The surface that the binder covered on this MSP domain-containing protein from Trichinella was built around the edge of a β-sheet. An exposed strand offered backbone hydrogen bonds, with hydrophobic side chains on either flank and charged loops at its ends. The binder was a 94-residue miniprotein. All structures here were predicted, and every change in binding was a computational model's judgment of those interfaces, with nothing measured.

Target sequence: MDEEVIETIPDKEIIIFGERSQTVQAELTIKNICKDRIAYKIRCSSFKISISPKIGILEPEQSCKITLTRNPVENEESAKLLIMVLKIDNSQTNPTMVWATSEKLPYRKRLKIMLEEE

Starting binder sequence: DDDDDDSTISFFFSLKEGKLEMRSSIQVNLKEIKKMSPSQIREFLKRQFEQIIKQLKKELNEKDPASRRFIKKMEKRLKRIIKKIERYLLRYLQ

Here is the predicted structure of the unmutated complex.
């Protein structure tokens, strides 16, 4: 049986090169590879990294591009990205309500983000 | 063994000089990297470098002296980044 619910590209690490004083963007693609509809929620350990979108719903085989924006930093650091996923039924259409009311344990996938100086 | 999984890493970079910016990325598959020798990794990254610079030249007007200076500076800066990526990838061969 397939234990994986989502596929991500990349699926291990994201490394971002850029000058500390500038905004730099990276991308992550997530895909629902299970037969159920899913709700996702994405968190990052660093407040210097903005995620858009942070939350949403994916139909089976649907992909979404997630933009990661590193705001200016004073020091290089690493961060962790946490992608949480819940399987949902056809009546559930509001991801905010899914995450606010669900008692299920979510599937979790982690990636490392490394911020590198040129 | 998690290292045998079809795992991917993406390197993103944005290099600015004045009003001009080069944005690009390199994606690698660790399963493929682990099949390579150090010299094959260097050749792979050389090809990535060449494609990035080729694309930059297509996006800029090479007849413009400011564009030519920018491209030359990006070549130098990208070579340093490529060397860091090479060192990073070689750690997976240890």
């Amino acid at each position: 049986m397939d234990e994986e619910v989502i596929e991500t590209i990349p699926d291990k690490e994201i490394i971002i090169f850029g000058e500390r004083s500038q905004t730099v963007q990276a991308e992550l693609t997530i895909k629902n590879i299970c037969k159920d509809r899913i709700a996702y929620k994405i968190r990052c350990s660093s407040f210097k990294i903005s995620i858009s979108p942070k939350i949403g719903i994916l139909e089976p085989e649907q992909s979404c591009k997630i933009t990661l924006t590193r705001n200016p930093v004073e020091n290089e650091e690493s961060a962790k990205l946490l992608i949480m996923v819940l399987k949902i039924d056809n009546s559930q259409t509001n991801p905010t309500m899914v995450w606010a009311t669900s008692e299920k344990l979510p599937y979790r996938k982690r990636l490392k983000i490394m911020l590198e100086e040129e | 063994d998690d290292d045998d999984d079809d795992s991917t890493i993406s390197f993103f970079f944005s290099l600015k000089e004045g009003k001009l910016e080069m944005r690009s990325s390199i994606q690698v598959n660790l399963k493929e990297i682990k099949k390579m020798s150090p010299s094959q990794i260097r050749e792979f990254l050389k090809r990535q470098f060449e494609q990035i610079i080729k694309q930059l030249k297509k996006e800029l007007n090479e007849k413009d002296p400011a564009s030519r200076r920018f491209i030359k500076k990006m070549e130098k800066r990208l070579k340093r980044i490529i060397k860091k990526i090479e060192r990073y990838l070689l750690r997976y061969l240890q």

In the starting design, the binder's first strand ran alongside the target from Asp11 to Phe17, pairing backbone to backbone. Its third helix lay over target Ile15 and Phe17 and reached the acidic residues at the target's C-terminus. Each trial made one or more swaps in the current lead, the best design up to that point, and was judged against it.

The first trial combined S14P and R80A. Binder Ser14, on the first strand, had a backbone hydrogen bond with target Phe17 and touched Val24, while Arg80, on the binder's third helix, formed a salt bridge with target Glu118. By the model, the variant was about as likely to bind as the start, which remained the current lead. Proline, which has no amide hydrogen, kept the Val24 contact but lost the hydrogen bond, and alanine made no lasting contact. These polar links at the end of the interface seemed dispensable.

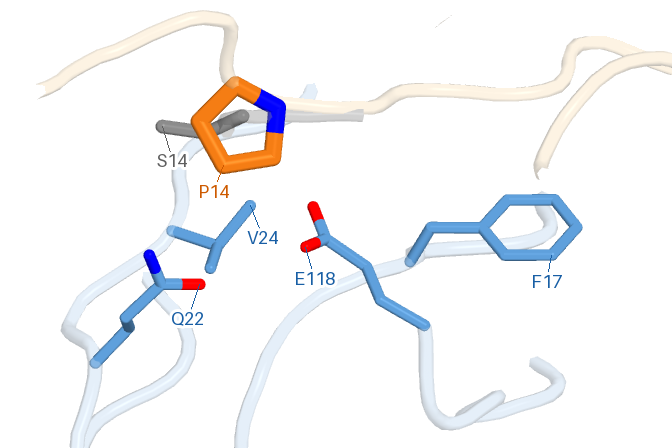
The S14P swap beside target Phe17, Gln22, Val24 and Glu118, with the old side chain in gray, the new one in orange and target residues in blue. Only one of the repeated predictions is pictured each time, with dashes for its possible hydrogen bonds; a bond that most other predictions lack is treated as absent in the text.

Y88H and Y92L altered the end of the third helix. Both tyrosines donated or accepted hydrogen bonds with target Glu13; Tyr88 also rested against target Ile15, and Tyr92 against target Lys12. The modelled chance of binding hardly moved, and the pair was set aside. Histidine kept the bond to Glu13 and met target Met114 in place of Ile15, whereas leucine, lacking a hydroxyl, only grazed Glu13. The swaps could have been individually neutral or could have cancelled.

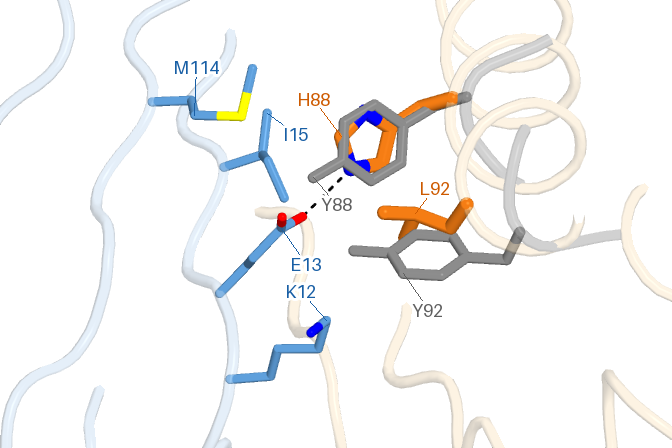
Y88H and Y92L with target Lys12, Glu13, Ile15 and Met114.

S7N and T8S came at the entrance to the first strand. Binder Ser7 touched target Lys12, and binder Thr8 lay against target Pro10 while hydrogen-bonding to Asp11 and Lys12. The model found binding neither more nor less likely, so neither swap was kept. Asparagine bonded through its backbone to Asp11, and serine preserved the threonine's contacts while adding a backbone bond to target Glu13. Nearby, binder Asp6 gained a salt bridge with target Lys109 but also approached the like-charged Asp11, which may have offset any benefit.

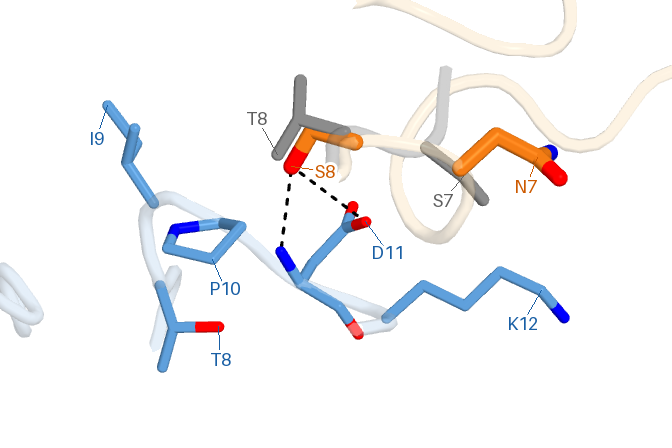
T8S and S7N beside the target stretch from Thr8 to Lys12.

F12K was tried alone. Binder Phe12, midway along the first strand, paired its backbone with target Ile15 and Phe17 and laid its ring across Ile14, Ala26 and Glu27. This design was far less likely to bind, by the model, and was dropped. The lysine retained the backbone pairing but, of the ring's partners, reached only Ala26. The likely cost was the exchange of a broad nonpolar face for a narrow, charged chain over a largely hydrophobic patch.

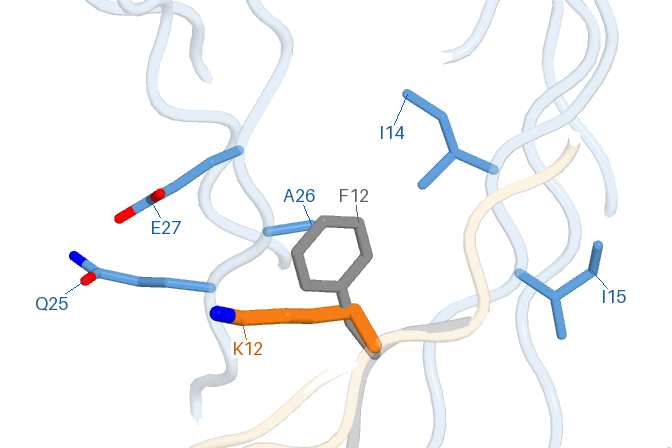
F12K among target Ile14, Ile15, Gln25, Ala26 and Glu27.

Next, S10Y was paired with F12V. Binder Ser10 touched target Pro10 and made backbone bonds with Glu13 and Ile15, on the same face of the strand as the Phe12 ring. The model rated the result less likely to bind. Tyrosine added a contact with target Ile14, valine lost Ile14 and Glu27, and binder Thr8 gave up its backbone pairing with target Asp11. Valine suits a strand but was probably too small to replace the ring, although the tyrosine may have shared the blame.

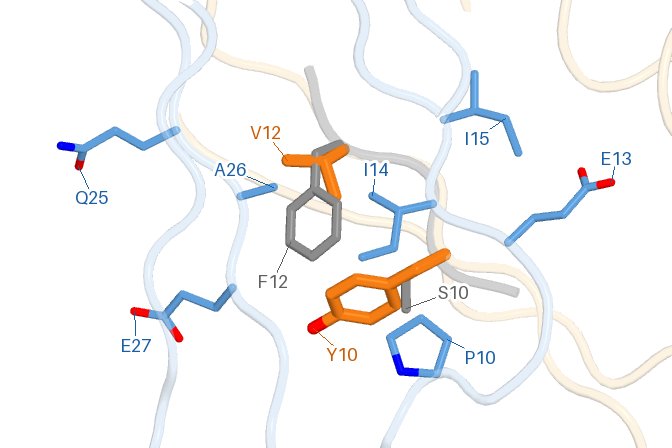
F12V and S10Y with target Pro10, Glu13, Ile14, Ala26 and Glu27.

Q27W and I81L involved separate parts of the binder. Gln27, on its second strand, only brushed target Ile9, and Ile81, on its third helix, sat against target Phe17 and Glu118. Predicted binding was essentially unchanged, and the start stayed in place. Tryptophan made fuller contact with Ile9 and leucine kept the isoleucine's partners, but binder Arg77 and Arg80 each lost a contact with Glu118. Extra bulk at the rim brought no evident net gain.

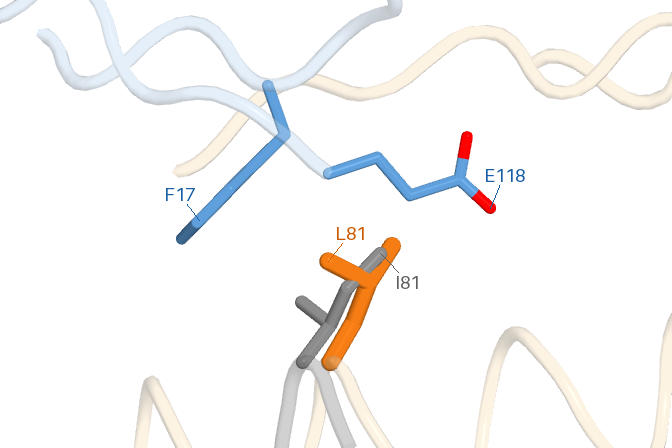
I81L next to target Phe17 and Glu118.

Y88H was then tested by itself, replacing the tyrosine that bonded to target Glu13 and leaned on Ile15. By the model, this design was more likely to bind, and it became the current lead. Histidine again held Glu13 and touched target Met114, suggesting that the smaller polar ring fitted this spot better. Since the same swap had brought no gain alongside Y92L, losing binder Tyr92 had probably cancelled its benefit in that trial.

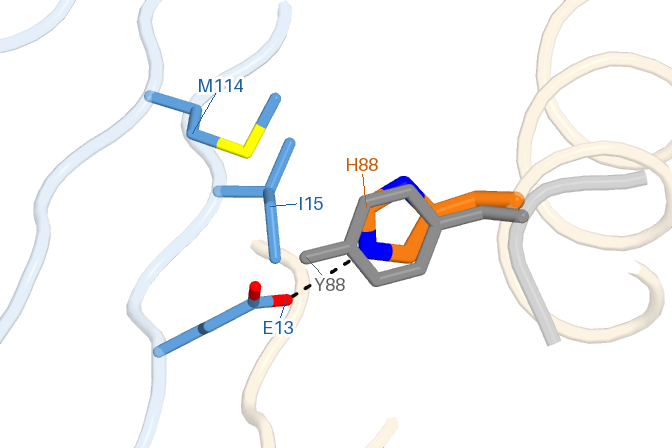
Y88H with target Glu13, Ile15 and Met114.

On that background came D6K and S10A. Binder Asp6, in the N-terminal loop, made only glancing contact with target Asp11, while binder Ser10 sat in the paired strand against target Pro10. Binding became more likely in the model, and both swaps joined Y88H in the current lead. The lysine lay along target Asp11 and Lys12 and hydrogen-bonded to the backbone of target Arg110. Alanine kept the serine's contacts, and binder Ser7 traded its touch on Lys12 for a backbone bond to Asp11. A positive charge in place of a negative one beside Asp11 was a plausible cause, but so was a nonpolar methyl beside Pro10, and neither swap was tested alone.

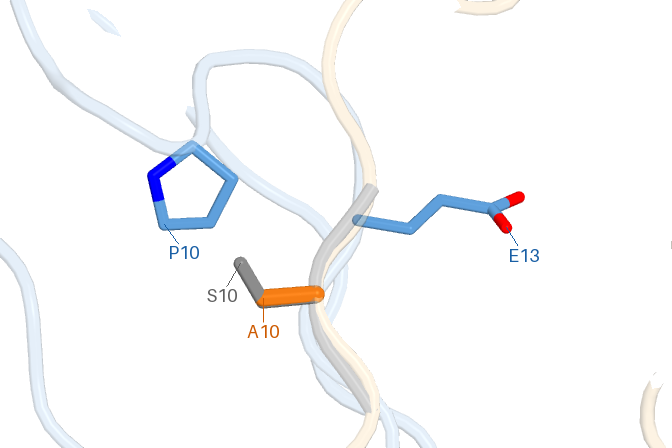
S10A beside target Pro10 and Glu13.

D5P and F12T followed. Binder Asp5 lay near the like charge of target Glu4, and binder Phe12 still covered target Ile14, Ala26 and Glu27. The pair left the design less likely to bind, by the model. Proline just skimmed target Asp11; threonine kept the backbone bonds and Ala26 but lost the ring's other partners, and binder Ser14 parted from target Val24. Any relief of repulsion was apparently outweighed, most plausibly by the missing ring.

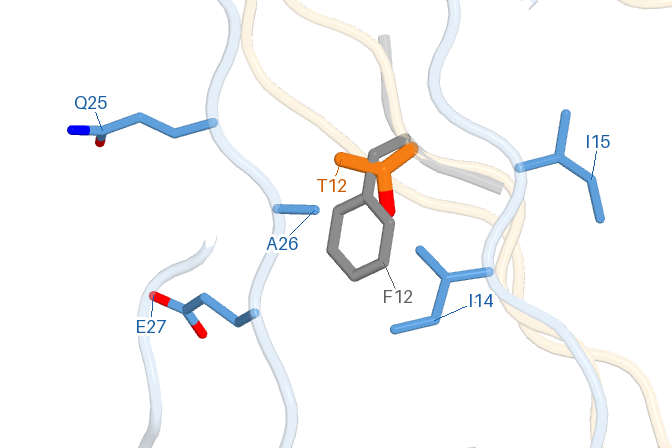
F12T among target Ile14, Ile15, Gln25, Ala26 and Glu27.

S7D changed the binder loop serine whose backbone bonded to target Asp11. The model judged this variant less likely to bind than the current lead. The aspartate formed a salt bridge with target Lys12, and binder Lys6 formed another with target Glu4, but Lys6 left Asp11, Lys12 and the Arg110 backbone. Exposed salt bridges often yield little because water competes for them, and these seemed poor compensation for the loop's earlier arrangement.

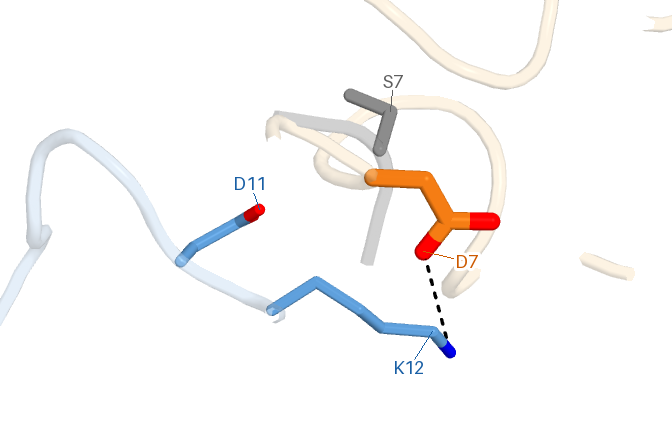
S7D with target Asp11 and Lys12.

Another trial joined F12T to I85V. Binder Phe12 spanned the patch around target Ile14, and Ile85, on the binder's third helix, touched target Phe17. The predicted likelihood of binding fell. Valine still reached Phe17, whereas threonine once more kept Ala26 and the backbone pairing without reaching Ile14 or Glu27. The contacts pointed to position 12, though this trial alone could not separate the swaps.

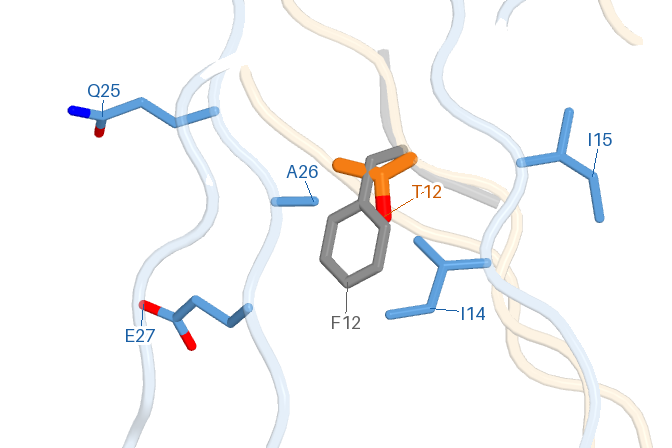
F12T shown against target Ile14, Ile15 and Gln25 through Glu27.

D5P and S7D were then made together, replacing the aspartate near target Glu4 and the serine bonded to target Asp11. This design was less likely to bind, according to the model. Proline found no stable partner, and the new aspartate sat close to the negative charge of Asp11. Binder His88 gained a contact with target Ile15, but binder Lys6 again lost its hold on target Asp11, Lys12 and Arg110. The resemblance to S7D alone suggested that an acid at position 7 unsettled the loop.

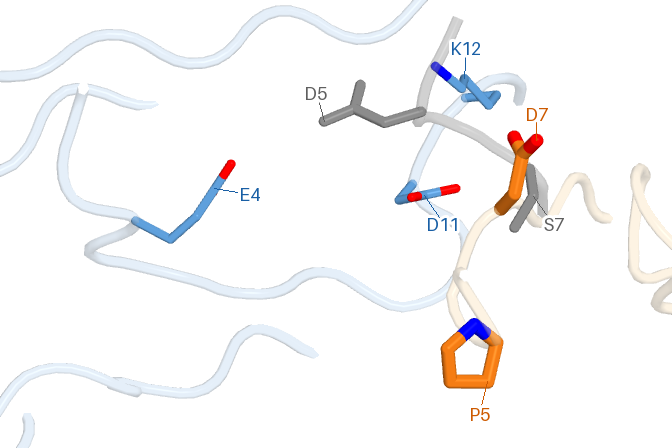
S7D and D5P near target Glu4, Asp11 and Lys12.

F12V and Y92L exchanged aromatic side chains for aliphatic ones. Binder Phe12 lay over target Ile14, Ala26 and Glu27, and binder Tyr92 touched target Lys12 and bonded to Glu13. By the model, binding was far less likely. Valine's side chain met only Ala26, leucine had no persistent contact, and binder Lys6 lost its contacts with Asp11, Lys12 and Arg110 of the target. Earlier trials had cast suspicion on each swap, and their costs may have added up here.

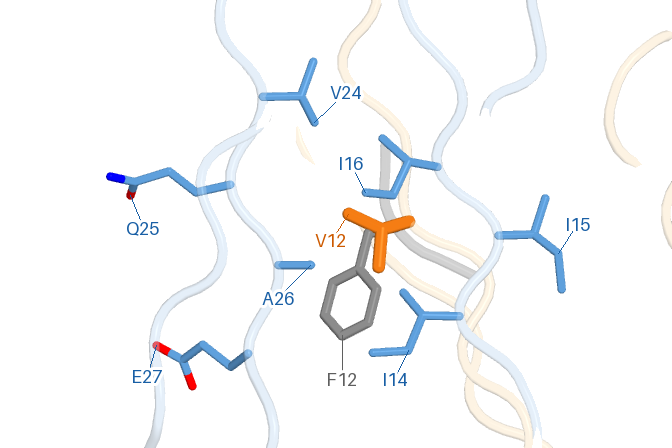
F12V with target Ile14 through Ile16 and Val24 through Glu27.

I85V by itself trimmed a methyl group from a helix residue that rested on target Phe17. The variant was about as likely to bind as the current lead in the model, and was not adopted. Valine maintained the contact, and binder Leu15 picked up one with target Glu118. This tolerance implied that F12T had been responsible for the decline when the two were combined.

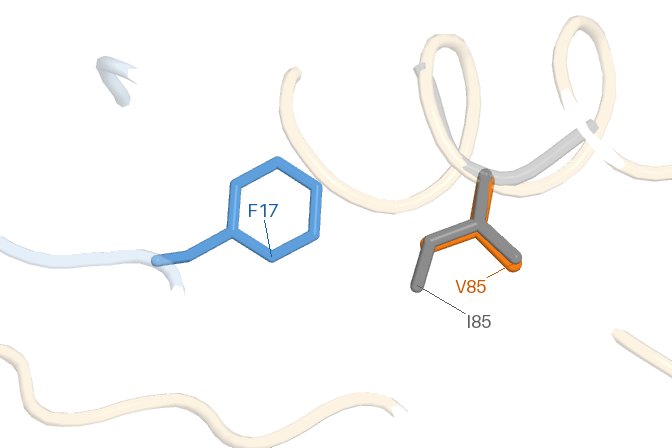
I85V beside target Phe17.

L30E placed an acid on the binder's first helix, where Leu30 lay against target Lys12. The model made this design less likely to bind. Glutamate stayed against Lys12 and added a salt bridge to it, while binder Lys6 lost its hydrogen bond to the target Arg110 backbone. As with S7D, pairing a charge with Lys12 did not pay, perhaps because of the cost of desolvating the acid or the disturbance to the loop.

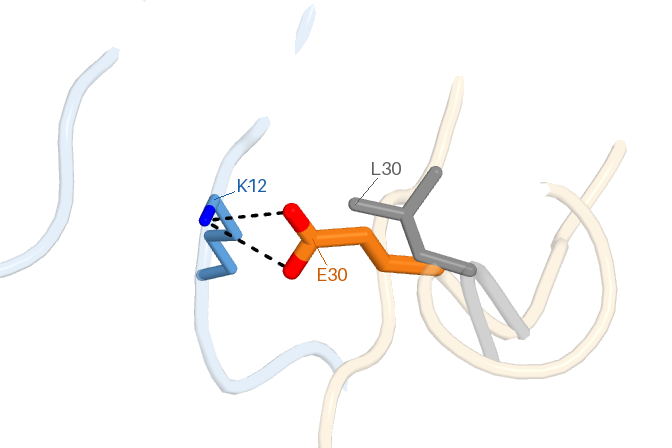
L30E beside target Lys12.

K6R and L30F enlarged two side chains while preserving their character. Binder Lys6 touched target Asp11 and Lys12 and bonded to the Arg110 backbone, and binder Leu30 also met Lys12. Binding was predicted to be less likely. Arginine and phenylalanine reproduced all of those interactions, so the contacts did not explain the result.

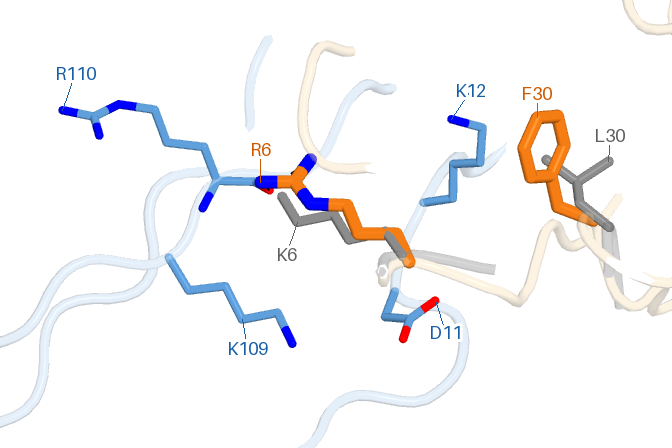
K6R and L30F with target Asp11, Lys12, Lys109 and Arg110.

F11Y and I81E both bordered target Phe17. Binder Phe11 touched it and target Ile15, while binder Ile81 touched it and target Glu118. The resulting design was less likely to bind, by the model. Tyrosine kept the phenylalanine's partners, and glutamate kept Phe17 but not Glu118. Contacts with target Gln22, Val24 and Met114 also disappeared, although binder Thr8 gained a backbone bond to target Glu13. A carboxylate between an aromatic ring and an acidic tail looked unfavorable, but the added hydroxyl could also have contributed.

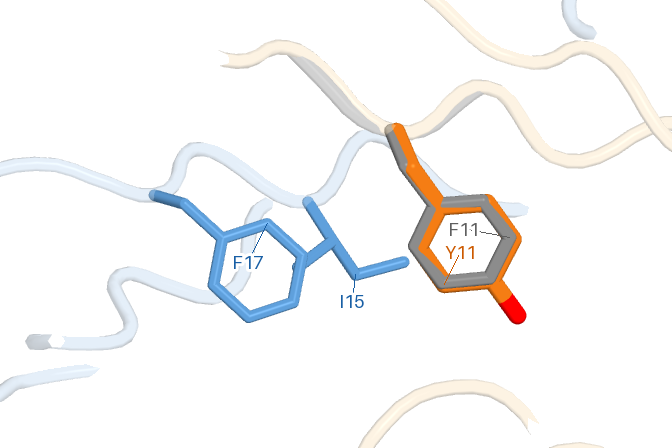
F11Y with target Ile15 and Phe17.

I9V and I85L replaced binder isoleucines that touched target Glu13 and Phe17, respectively. In the model, the likelihood of binding dropped. Both new residues kept those partners, and binder His88 and Tyr92 gained contacts with target Ile15 and Glu13, but binder Arg77 lost its salt bridge to target Glu19. A subtle shift of the helix was possible, though the contacts gave no clear cause.

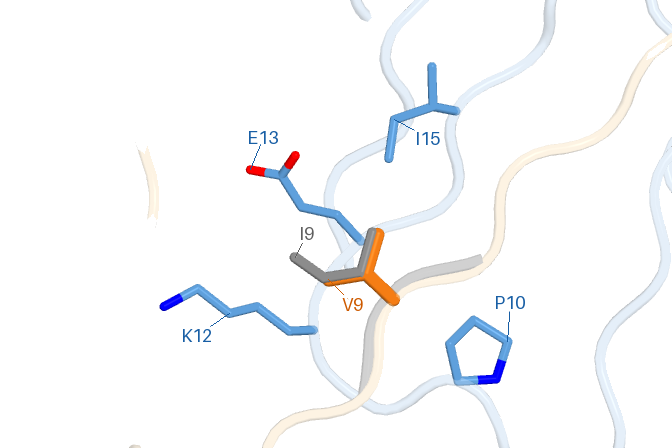
I9V among target Pro10, Lys12, Glu13 and Ile15.

T8S was tried alone, at the binder threonine that lay against target Pro10 and hydrogen-bonded with Asp11 and Lys12. The model saw no appreciable difference in how likely it was to bind, and the current lead stood. Serine kept the Pro10 contact and the bonds made by its own backbone, but lost the side-chain bonds to Asp11. Together with the earlier serine variant, this suggested that the position worked mainly through its main chain.

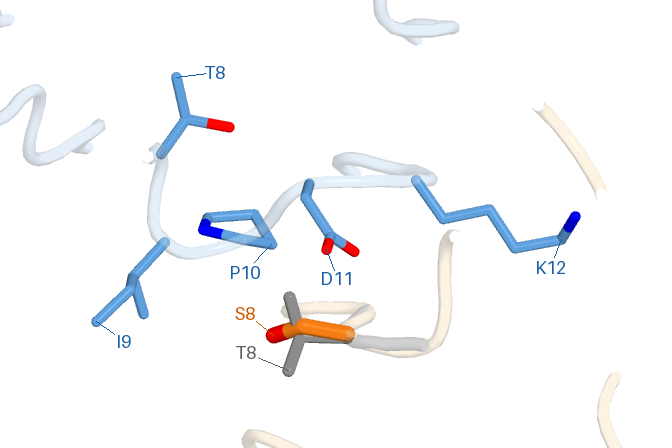
T8S alongside target Thr8, Ile9, Pro10, Asp11 and Lys12.

The best design overall carried D6K, S10A and Y88H. By the model it was far more likely to bind than the start, and its interface was predicted with confidence.

Final binder sequence: DDDDDKSTIAFFFSLKEGKLEMRSSIQVNLKEIKKMSPSQIREFLKRQFEQIIKQLKKELNEKDPASRRFIKKMEKRLKRIIKKIERHLLRYLQ

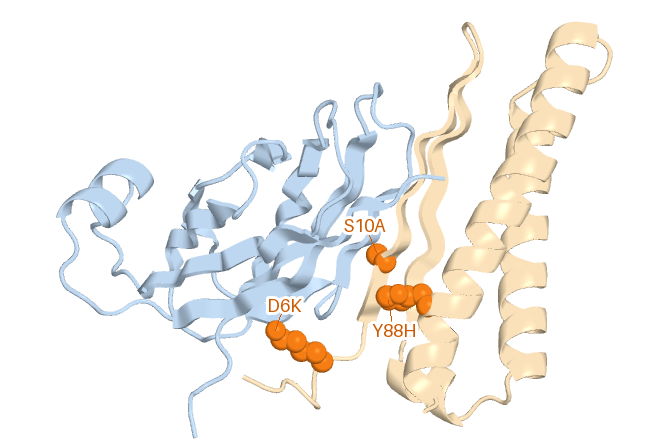
The final complex, with the target in pale blue, the binder in pale orange and the side chains that differ from the start as orange spheres.

Taken together, the predictions favored a binder that paired a strand with the target's sheet edge and covered the hydrophobic residues on both sides. The clearest preference was for phenylalanine at binder position 12, over target Ile14, Ala26 and Glu27: every design with lysine, valine or threonine there fared worse despite retaining that residue's backbone bonds. On the other side, binder Phe11, Phe13, Ile81 and Ile85 gave target Phe17 nonpolar surroundings. Near target Glu13, the model preferred histidine at binder position 88 and apparently tyrosine at 92, both able to hydrogen-bond. Lysine at 6 and alanine at 10 were favored as a pair.

Serine at binder position 8 and valine at 85 were tolerated, as were the paired swaps at 14 and 80 and at 27 and 81. The changes to avoid, by these predictions, were removing the ring at 12 and adding an acid at 7, at 30 or possibly at 81. Even a new salt bridge to target Lys12 was a poor trade in the designs that made one, each of which also cost binder Lys6 its bond to the target backbone.